Researcher: The target is THEM4, an acyl-coenzyme A thioesterase, and the binder is an 86-residue minibinder.

Target sequence: MRKIINPYKKYKGYNCFGCAPENKHGLQMTFYEDGDEIVSVWKPKDFFQGYLNVLHGGIQASLIDEIGSWVVLIKGRTAGVTSKLEVRYKKAVYVNKGTIKLRAKIHQIRRNLYTIYVRLFDAEETLCAEGYVTYFTFSKEKASQDFYFPDYEEFFED

Starting binder: GDDDDDDDEEAAEIVEAMLNELYRMFRRAEANGNEDDMRQIFDLAFRYLQAAENGDNPGFDEDDVAFIQFLLQEIVELLIRARRQQ

Here is the predicted structure of the unmutated complex.
């Protein structure tokens, strides 16, 4: 797997809920490229629970949306905004039973609509949630101008 | 399957081709900054949205409607931005 660098952290004030490394109240997700998939290994924090020790469904949805957007960044090489987020919850995930893993890949591309398929596994490798996220993507010019899309090489080398 | 299933698949293929061409027109007009073409694309997209919403063409799905609505919003944004730069 190839490690993906977060180049957006160079911007002053950058505080993304999903992946800003300095946002102590966020998810602080990190990503890897593994063939046609983007992968995230994520350790839950206690304060992300809903019911006692159960990872909140909304946090799972946020993880799924975030990795989905990173598929657009890395495989689509552009920026996108979420059009639709659909999640199926199959089994409870716990904040105190180890790391979880997400795997995401392009499911379909229709014009500028990218639909990303995402799977969420618990520490025992059980599929606990899955979803389809659809993104409206932009021209590379708009992505650069309005969304600060960096030079693509910045995603892979420090 | 029967004739009804074949008709639905054909309608969806026709819509897909129509929206692909609409998007190609949009991308060319966007690249060229052509406001007259953008207005023509807006009018066409609006007619497609009306056809989808009144149920006359079963080939439109939920994502097609969302795409058309997105495109209409993008065209408005582009035309407003162009006016501010005159």
């Amino acid at each position: 797997m190839r490690k993906i660098i977060n180049p957006y952290k160079k911007y002053k004030g950058y505080n993304c809920f999903g992946c800003a490394p300095e946002n102590k109240h966020g998810l602080q997700m990190t990503f890897y490229e593994d063939g046609d998939e983007i992968v995230s290994v994520w350790k839950p924090k206690d304060f992300f629970q809903g019911y006692l020790n159960v990872l909140h469904g909304g946090i799972q949805a946020s993880l799924i949306d975030e990795i989905g957007s990173w598929v657009v960044l890395i495989k689509g090489r552009t920026a996108g905004v979420t059009s639709k987020l659909e999640v199926r919850y199959k089994k409870a995930v716990y904040v105190n039973k180890g790391t979880i893993k997400l795997r995401a890949k392009i499911h379909q591309i229709r014009r500028n609509l990218y639909t990303i398929y995402v799977r969420l596994f618990d520490a025992e490798e059980t599929l606990c949630a899955e979803g389809y996220v659809t993104y409206f993507t932009f021209s590379k010019e708009k992505a650069s101008q309005d969304f600060y899309f960096p030079d693509y090489e910045e995603f892979f080398e420090d | 399957g029967d004739d009804d299933d074949d008709d639905d698949e054909e309608a969806a293929e026709i819509v897909e081709a129509m929206l692909n061409e609409l998007y190609r027109m949009f991308r060319r007009a966007e690249a060229n900054g052509n406001e007259d073409d953008m207005r023509q694309i807006f009018d066409l997209a609006f007619r497609y949205l009306q056809a989808a919403e009144n149920g006359d063409n079963p080939g439109f799905d939920e994502d097609d409607v969302a795409f058309i609505q997105f495109l209409l919003q993008e065209i408005v944004e582009l035309l407003i931005r162009a006016r501010r730069q005159q």

What is the site like?

Modeller: It spans target strands, loops and a helix. Arg110, Arg111 and Lys84 supply positive charge, Leu113, Phe136 and Phe138 offer hydrophobic surface, and Lys142 and Asp146 lie on the helix. The binder meets it mainly with its first and third helices. All structures and outcomes here come from computation, with no affinity measured.

Researcher: What does the binder mutation E16D do?

Modeller: Computed binding stays level. In the first helix, Glu16 forms salt bridges with target Arg110 and Arg111. The shorter Asp keeps only Arg111, but binder Asp63 picks up Arg110, perhaps compensating. The starting design remains the running best.

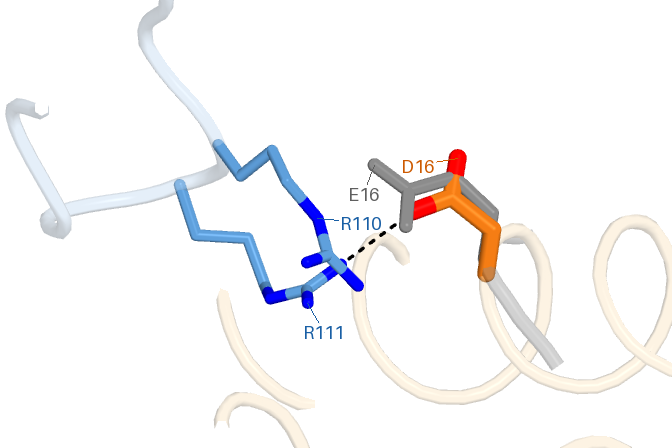
E16D beside target Arg110 and Arg111, with the old side chain gray, the new one orange and target residues blue. These views use one predicted model apiece and draw its polar contacts as dashes; the text goes by what most predictions agree on, which may be fewer bonds.

Researcher: And F67N with R81Y, both in the third helix?

Modeller: This mutant is predicted to weaken binding. Phe67 packs against target Arg111 and Asn112, while Asn hydrogen-bonds to them and touches Leu113 and Phe136. Tyr81 loses the salt bridge to target Asp146, and binder Asp61 loses its bridge to Arg110. Either the missing ring or the missing charge pairs could be responsible.

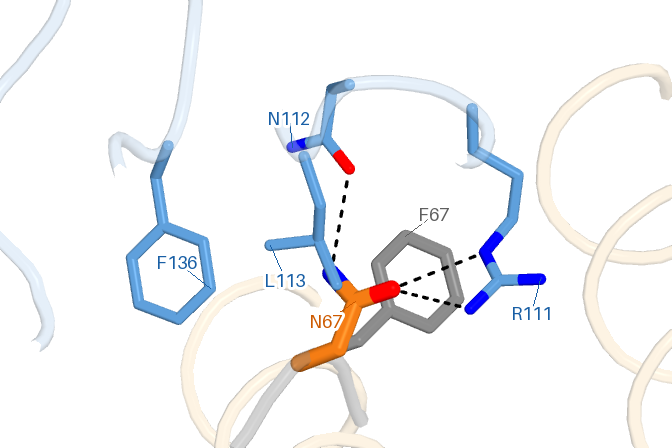
F67N with target Arg111, Asn112, Leu113 and Phe136.

Researcher: What about E9D with L78F?

Modeller: Computed binding hardly moves. These positions, in the first and third helices, make no lasting contact with the target before or after.

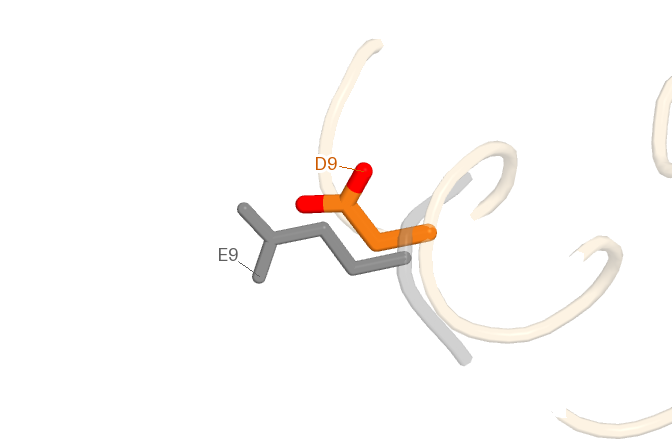
E9D, with no target residue close enough to draw.

Researcher: How do L19M and D64N fare together?

Modeller: They are predicted to strengthen binding, and this mutant becomes the running best. Met19 lies against target Arg111, as Leu did. In the third helix, Asn64 replaces salt bridges to Arg110 and Arg111 with hydrogen bonds. Binder Asp63 gains a bridge to Arg110, while Phe67 slips off Asn112. A neutral amide may ease crowding among the binder's acids, though this pair alone cannot assign credit.

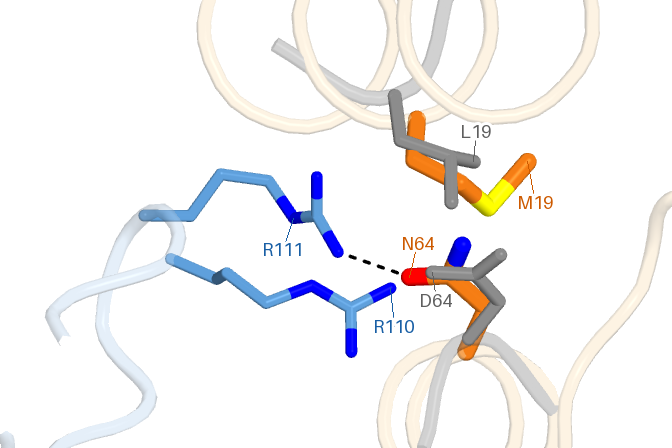
D64N and L19M with target Arg110 and Arg111.

Researcher: What happens with F67W?

Modeller: Computed binding goes up, making this the running best, with Met19 and Asn64 retained. Phe67 rests on target Arg111 and Leu113. Trp keeps both, reaches Phe136 and hydrogen-bonds to Asn112. Binder Phe70 shifts from Phe138 to target Val81 and Ser83, and Glu74 packs against Lys142. The broad indole, with its polar NH, seems suited to this partly hydrophobic, partly polar patch.

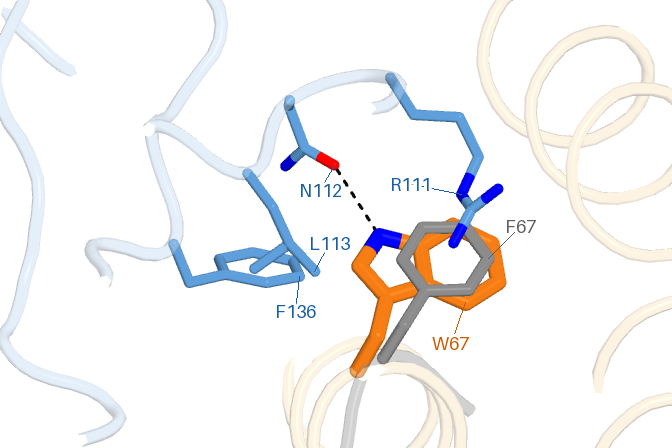
F67W with target Arg111, Asn112, Leu113 and Phe136.

Researcher: And Q40E, in the second helix?

Modeller: It is predicted to leave binding much the same. Neither side chain engages the target. Binder Arg81 gains a hydrogen bond to target Gln145, without evident benefit.

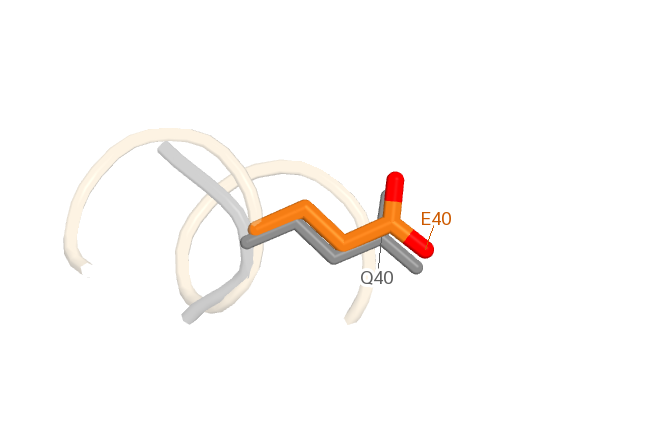
Q40E, with no target residue within drawing range.

Researcher: What about Y23Q with W67Y?

Modeller: Computed binding goes down sharply. In the first helix, Tyr23 covers target Arg111 and Asn112, whereas Gln touches only Arg111. Tyr67 loses Leu113, Phe136 and the hydrogen bond to Asn112. Binder Phe70 leaves Val81 and Ser83 for Asn112 and Phe138, and Ala66 meets Phe136. Reduced aromatic packing is a plausible cause.

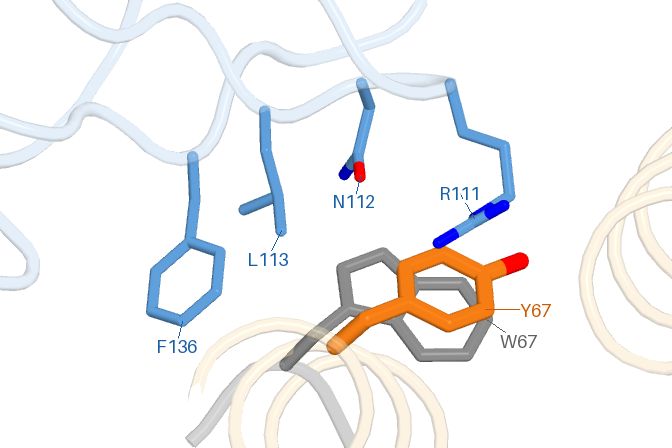
W67Y with target Arg111, Asn112, Leu113 and Phe136.

Researcher: And W67Y alone?

Modeller: It is predicted to diminish binding greatly, so the previous drop need not involve Gln23. Here Tyr keeps all of Trp's partners, including the hydrogen bond to target Asn112, though binder Asp63 loses Arg110. The contacts hardly explain so large a fall, but the smaller ring may fill the site less well.

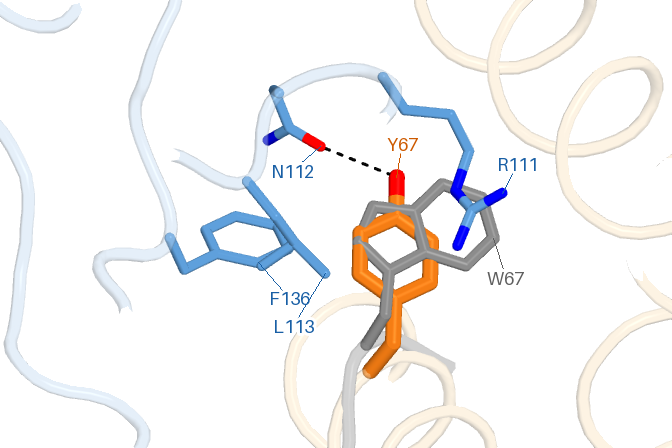
W67Y amid target Arg111, Asn112, Leu113 and Phe136.

Researcher: What does the reversion M19L do?

Modeller: Computed binding holds steady, and Met19 stays. Both side chains lean on target Arg111. This suggests that D64N drives the earlier gain, although this comparison has Trp67 present.

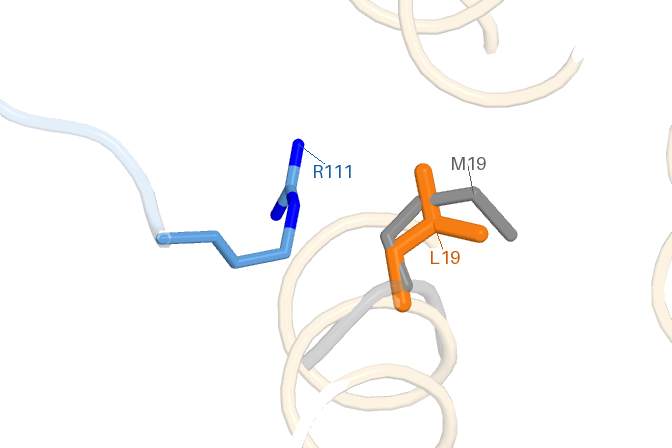
M19L beside target Arg111.

Researcher: How about W67V with F70E?

Modeller: The pair is predicted to weaken binding severely. Val67 keeps target Leu113 and Phe136 but loses Arg111 and Asn112. Glu70 keeps Phe136 but gives up Val81 and Ser83, while binder Arg27 newly touches Ser139. Removing both rings and putting a charge beside hydrophobic surface probably hurts, though their shares cannot be separated.

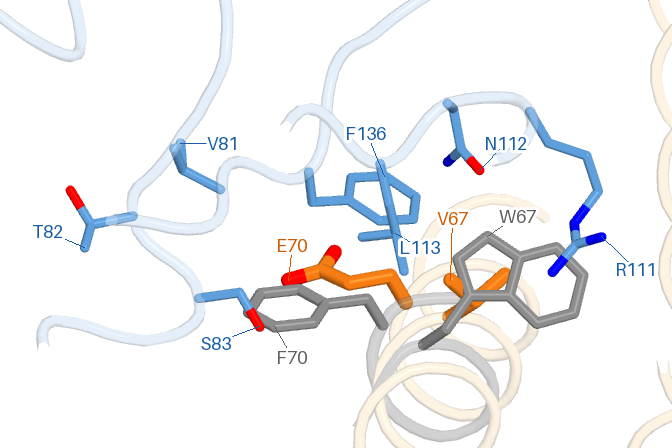
W67V and F70E with target Val81, Ser83, Arg111, Asn112, Leu113 and Phe136.

Researcher: And D7E?

Modeller: Computed binding is essentially unchanged. One acid replaces another near the binder's N-terminus, and neither holds on to the target.

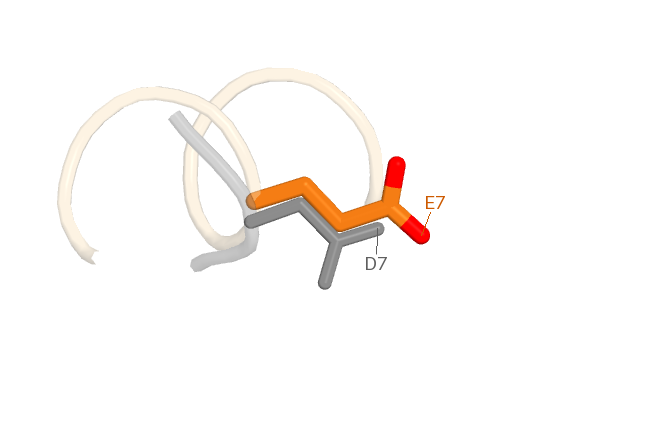
D7E, with no target residue near enough to show.

Researcher: What comes of N20D with M38A?

Modeller: The mutant is predicted to bind about as well as the running best. In the first helix, Asp20 turns a hydrogen bond with target Arg111 into a salt bridge. Position 38, in the second helix, stays out of contact, and binder Arg81 loses its bridge to Asp146. The added charge brings no net gain in this combination.

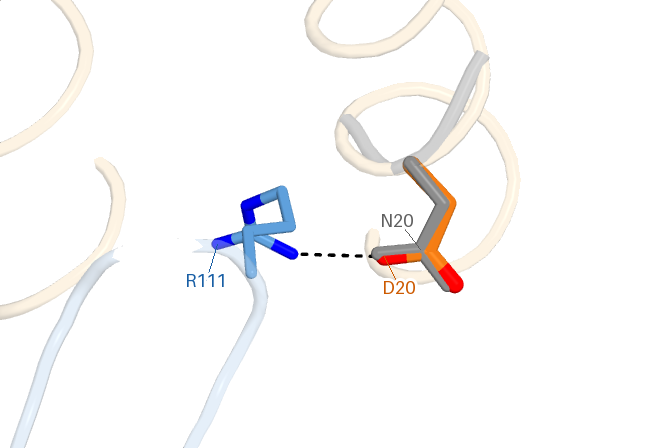
N20D beside target Arg111.

Researcher: And N54S?

Modeller: There is no appreciable change in computed binding. Both small polar residues sit in the second helix without a steady target partner.

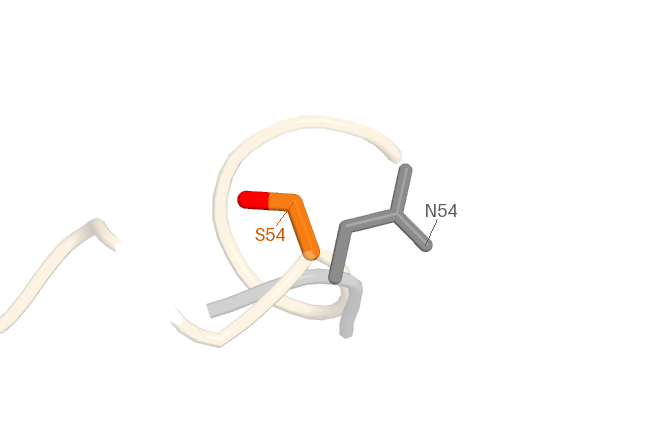
N54S, with no target residue close enough to appear.

Researcher: What about E16Q with N20P?

Modeller: Computed binding goes down steeply, and the mutant has no reliable docked position. In the running best, Glu16 pairs with target Arg110 and Arg111, and Asn20 hydrogen-bonds to Arg111. Gln removes the charge, and proline, lacking a backbone NH, may distort the helix. Either could contribute.

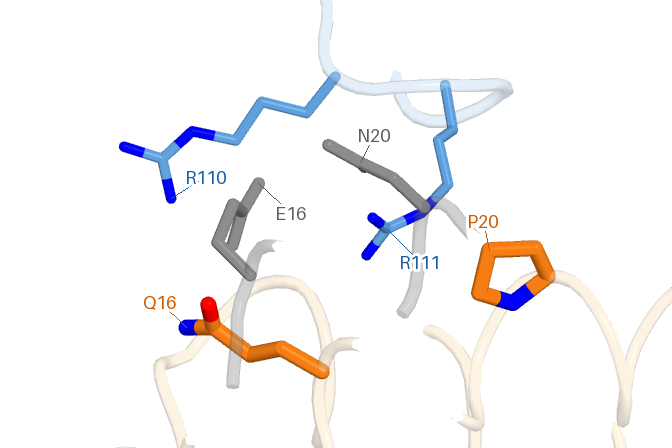
E16Q and N20P with target Arg110 and Arg111.

Researcher: And M19V with Y23R?

Modeller: These mutations are predicted to diminish binding drastically, and the mutant's placement is too uncertain to read contacts from. Met19 and Tyr23 both lie against target Arg111, with Tyr23 also on Asn112. Val is shorter and less suited to a helix, while Arg brings positive charge toward an already positive patch. Neither explanation is isolated.

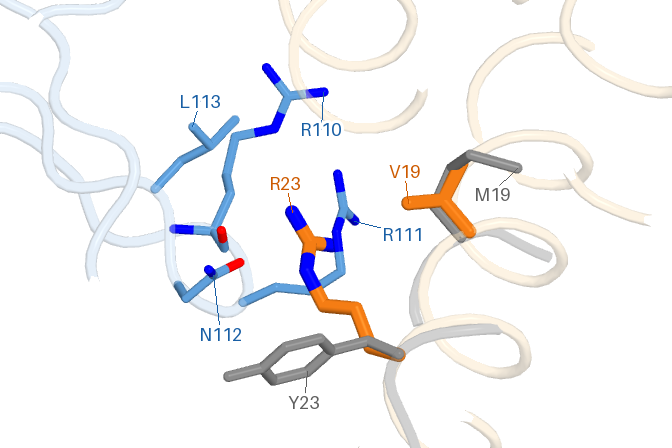
Y23R and M19V, laid onto the earlier design's pose, with target Arg110, Arg111, Asn112 and Leu113.

Researcher: What does E30R do?

Modeller: It leaves computed binding about where it is. This first-helix position only grazes target Ser139 with either side chain, which may be why reversing its charge matters little.

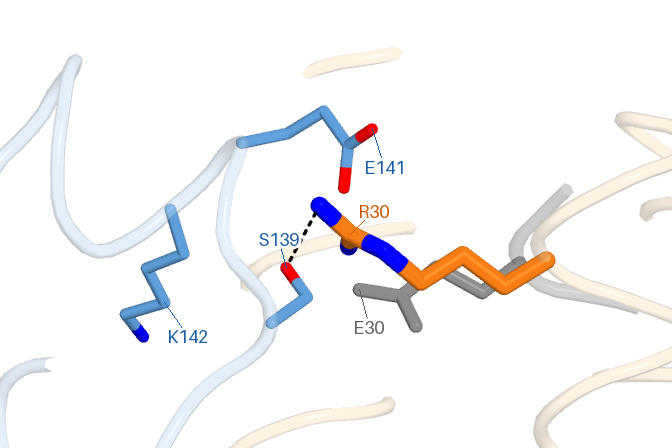
E30R with target Ser139, Glu141 and Lys142.

Researcher: How does E16Y with L71I fare?

Modeller: Computed binding goes down a long way. Tyr16 loses the salt bridges to target Arg110 and Arg111, and third-helix Ile71 loses Leu's faint touch on Phe136. Binder Asn20 also lets go of Arg111, and Phe70 moves from Val81 and Ser83 to Phe138. A need for acid at position 16 would fit the Asp, Gln and Tyr mutants, but both losses of charge come with another mutation.

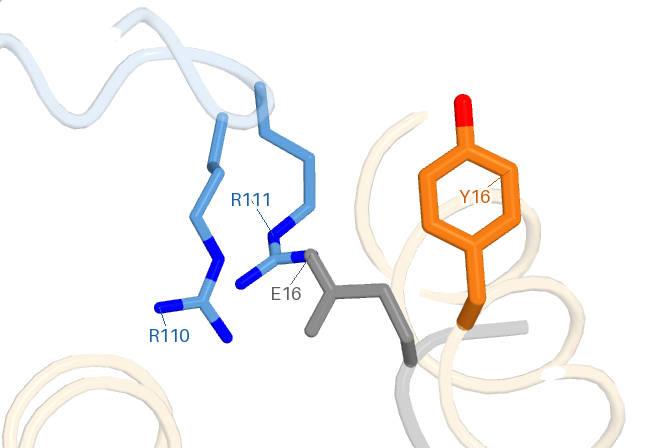
E16Y with target Arg110 and Arg111.

Researcher: Which design is best overall?

Modeller: The one carrying L19M, D64N and F67W. It is predicted to bind far more strongly than the start, with a confidently modelled interface.

Its sequence: GDDDDDDDEEAAEIVEAMMNELYRMFRRAEANGNEDDMRQIFDLAFRYLQAAENGDNPGFDEDNVAWIQFLLQEIVELLIRARRQQ

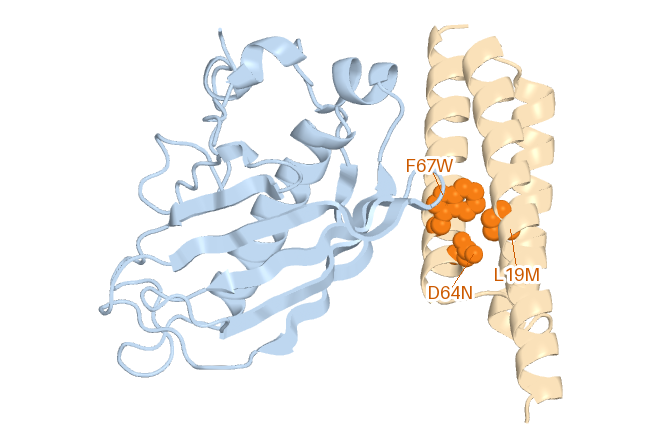
The whole final complex, with the target pale blue, the binder pale orange and side chains that differ from the start as orange spheres.

Researcher: So what does this target want from a binder?

Modeller: The predictions most clearly favor Trp at binder position 67, spanning target Arg111, Leu113 and Phe136 and hydrogen-bonding to Asn112. It outperforms both Phe and Tyr.

Around target Arg110 and Arg111, they favor a mix of charged, polar and packing residues: Glu or Asp at binder position 16, Met or Leu at 19, Asn or Asp at 20, and probably neutral Asn at 64. Binder Tyr23 covers Arg111 and Asn112, and Phe70 covers target Val81, Ser83 and Phe136. Both rings look worth keeping, though they are changed only in paired mutations.

Further salt bridges, never tested alone, join binder Asp61 and Asp63 to target Arg110, Asp63 to Lys84, Glu74 and Glu77 to Lys142, and Arg81 to Asp146.

The predictions argue against a smaller side chain at binder position 67 and, less certainly, against losing the acid at 16 or placing proline at 20, Val at 19, Arg at 23 or Glu at 70. Changes away from the interface offer little predicted gain.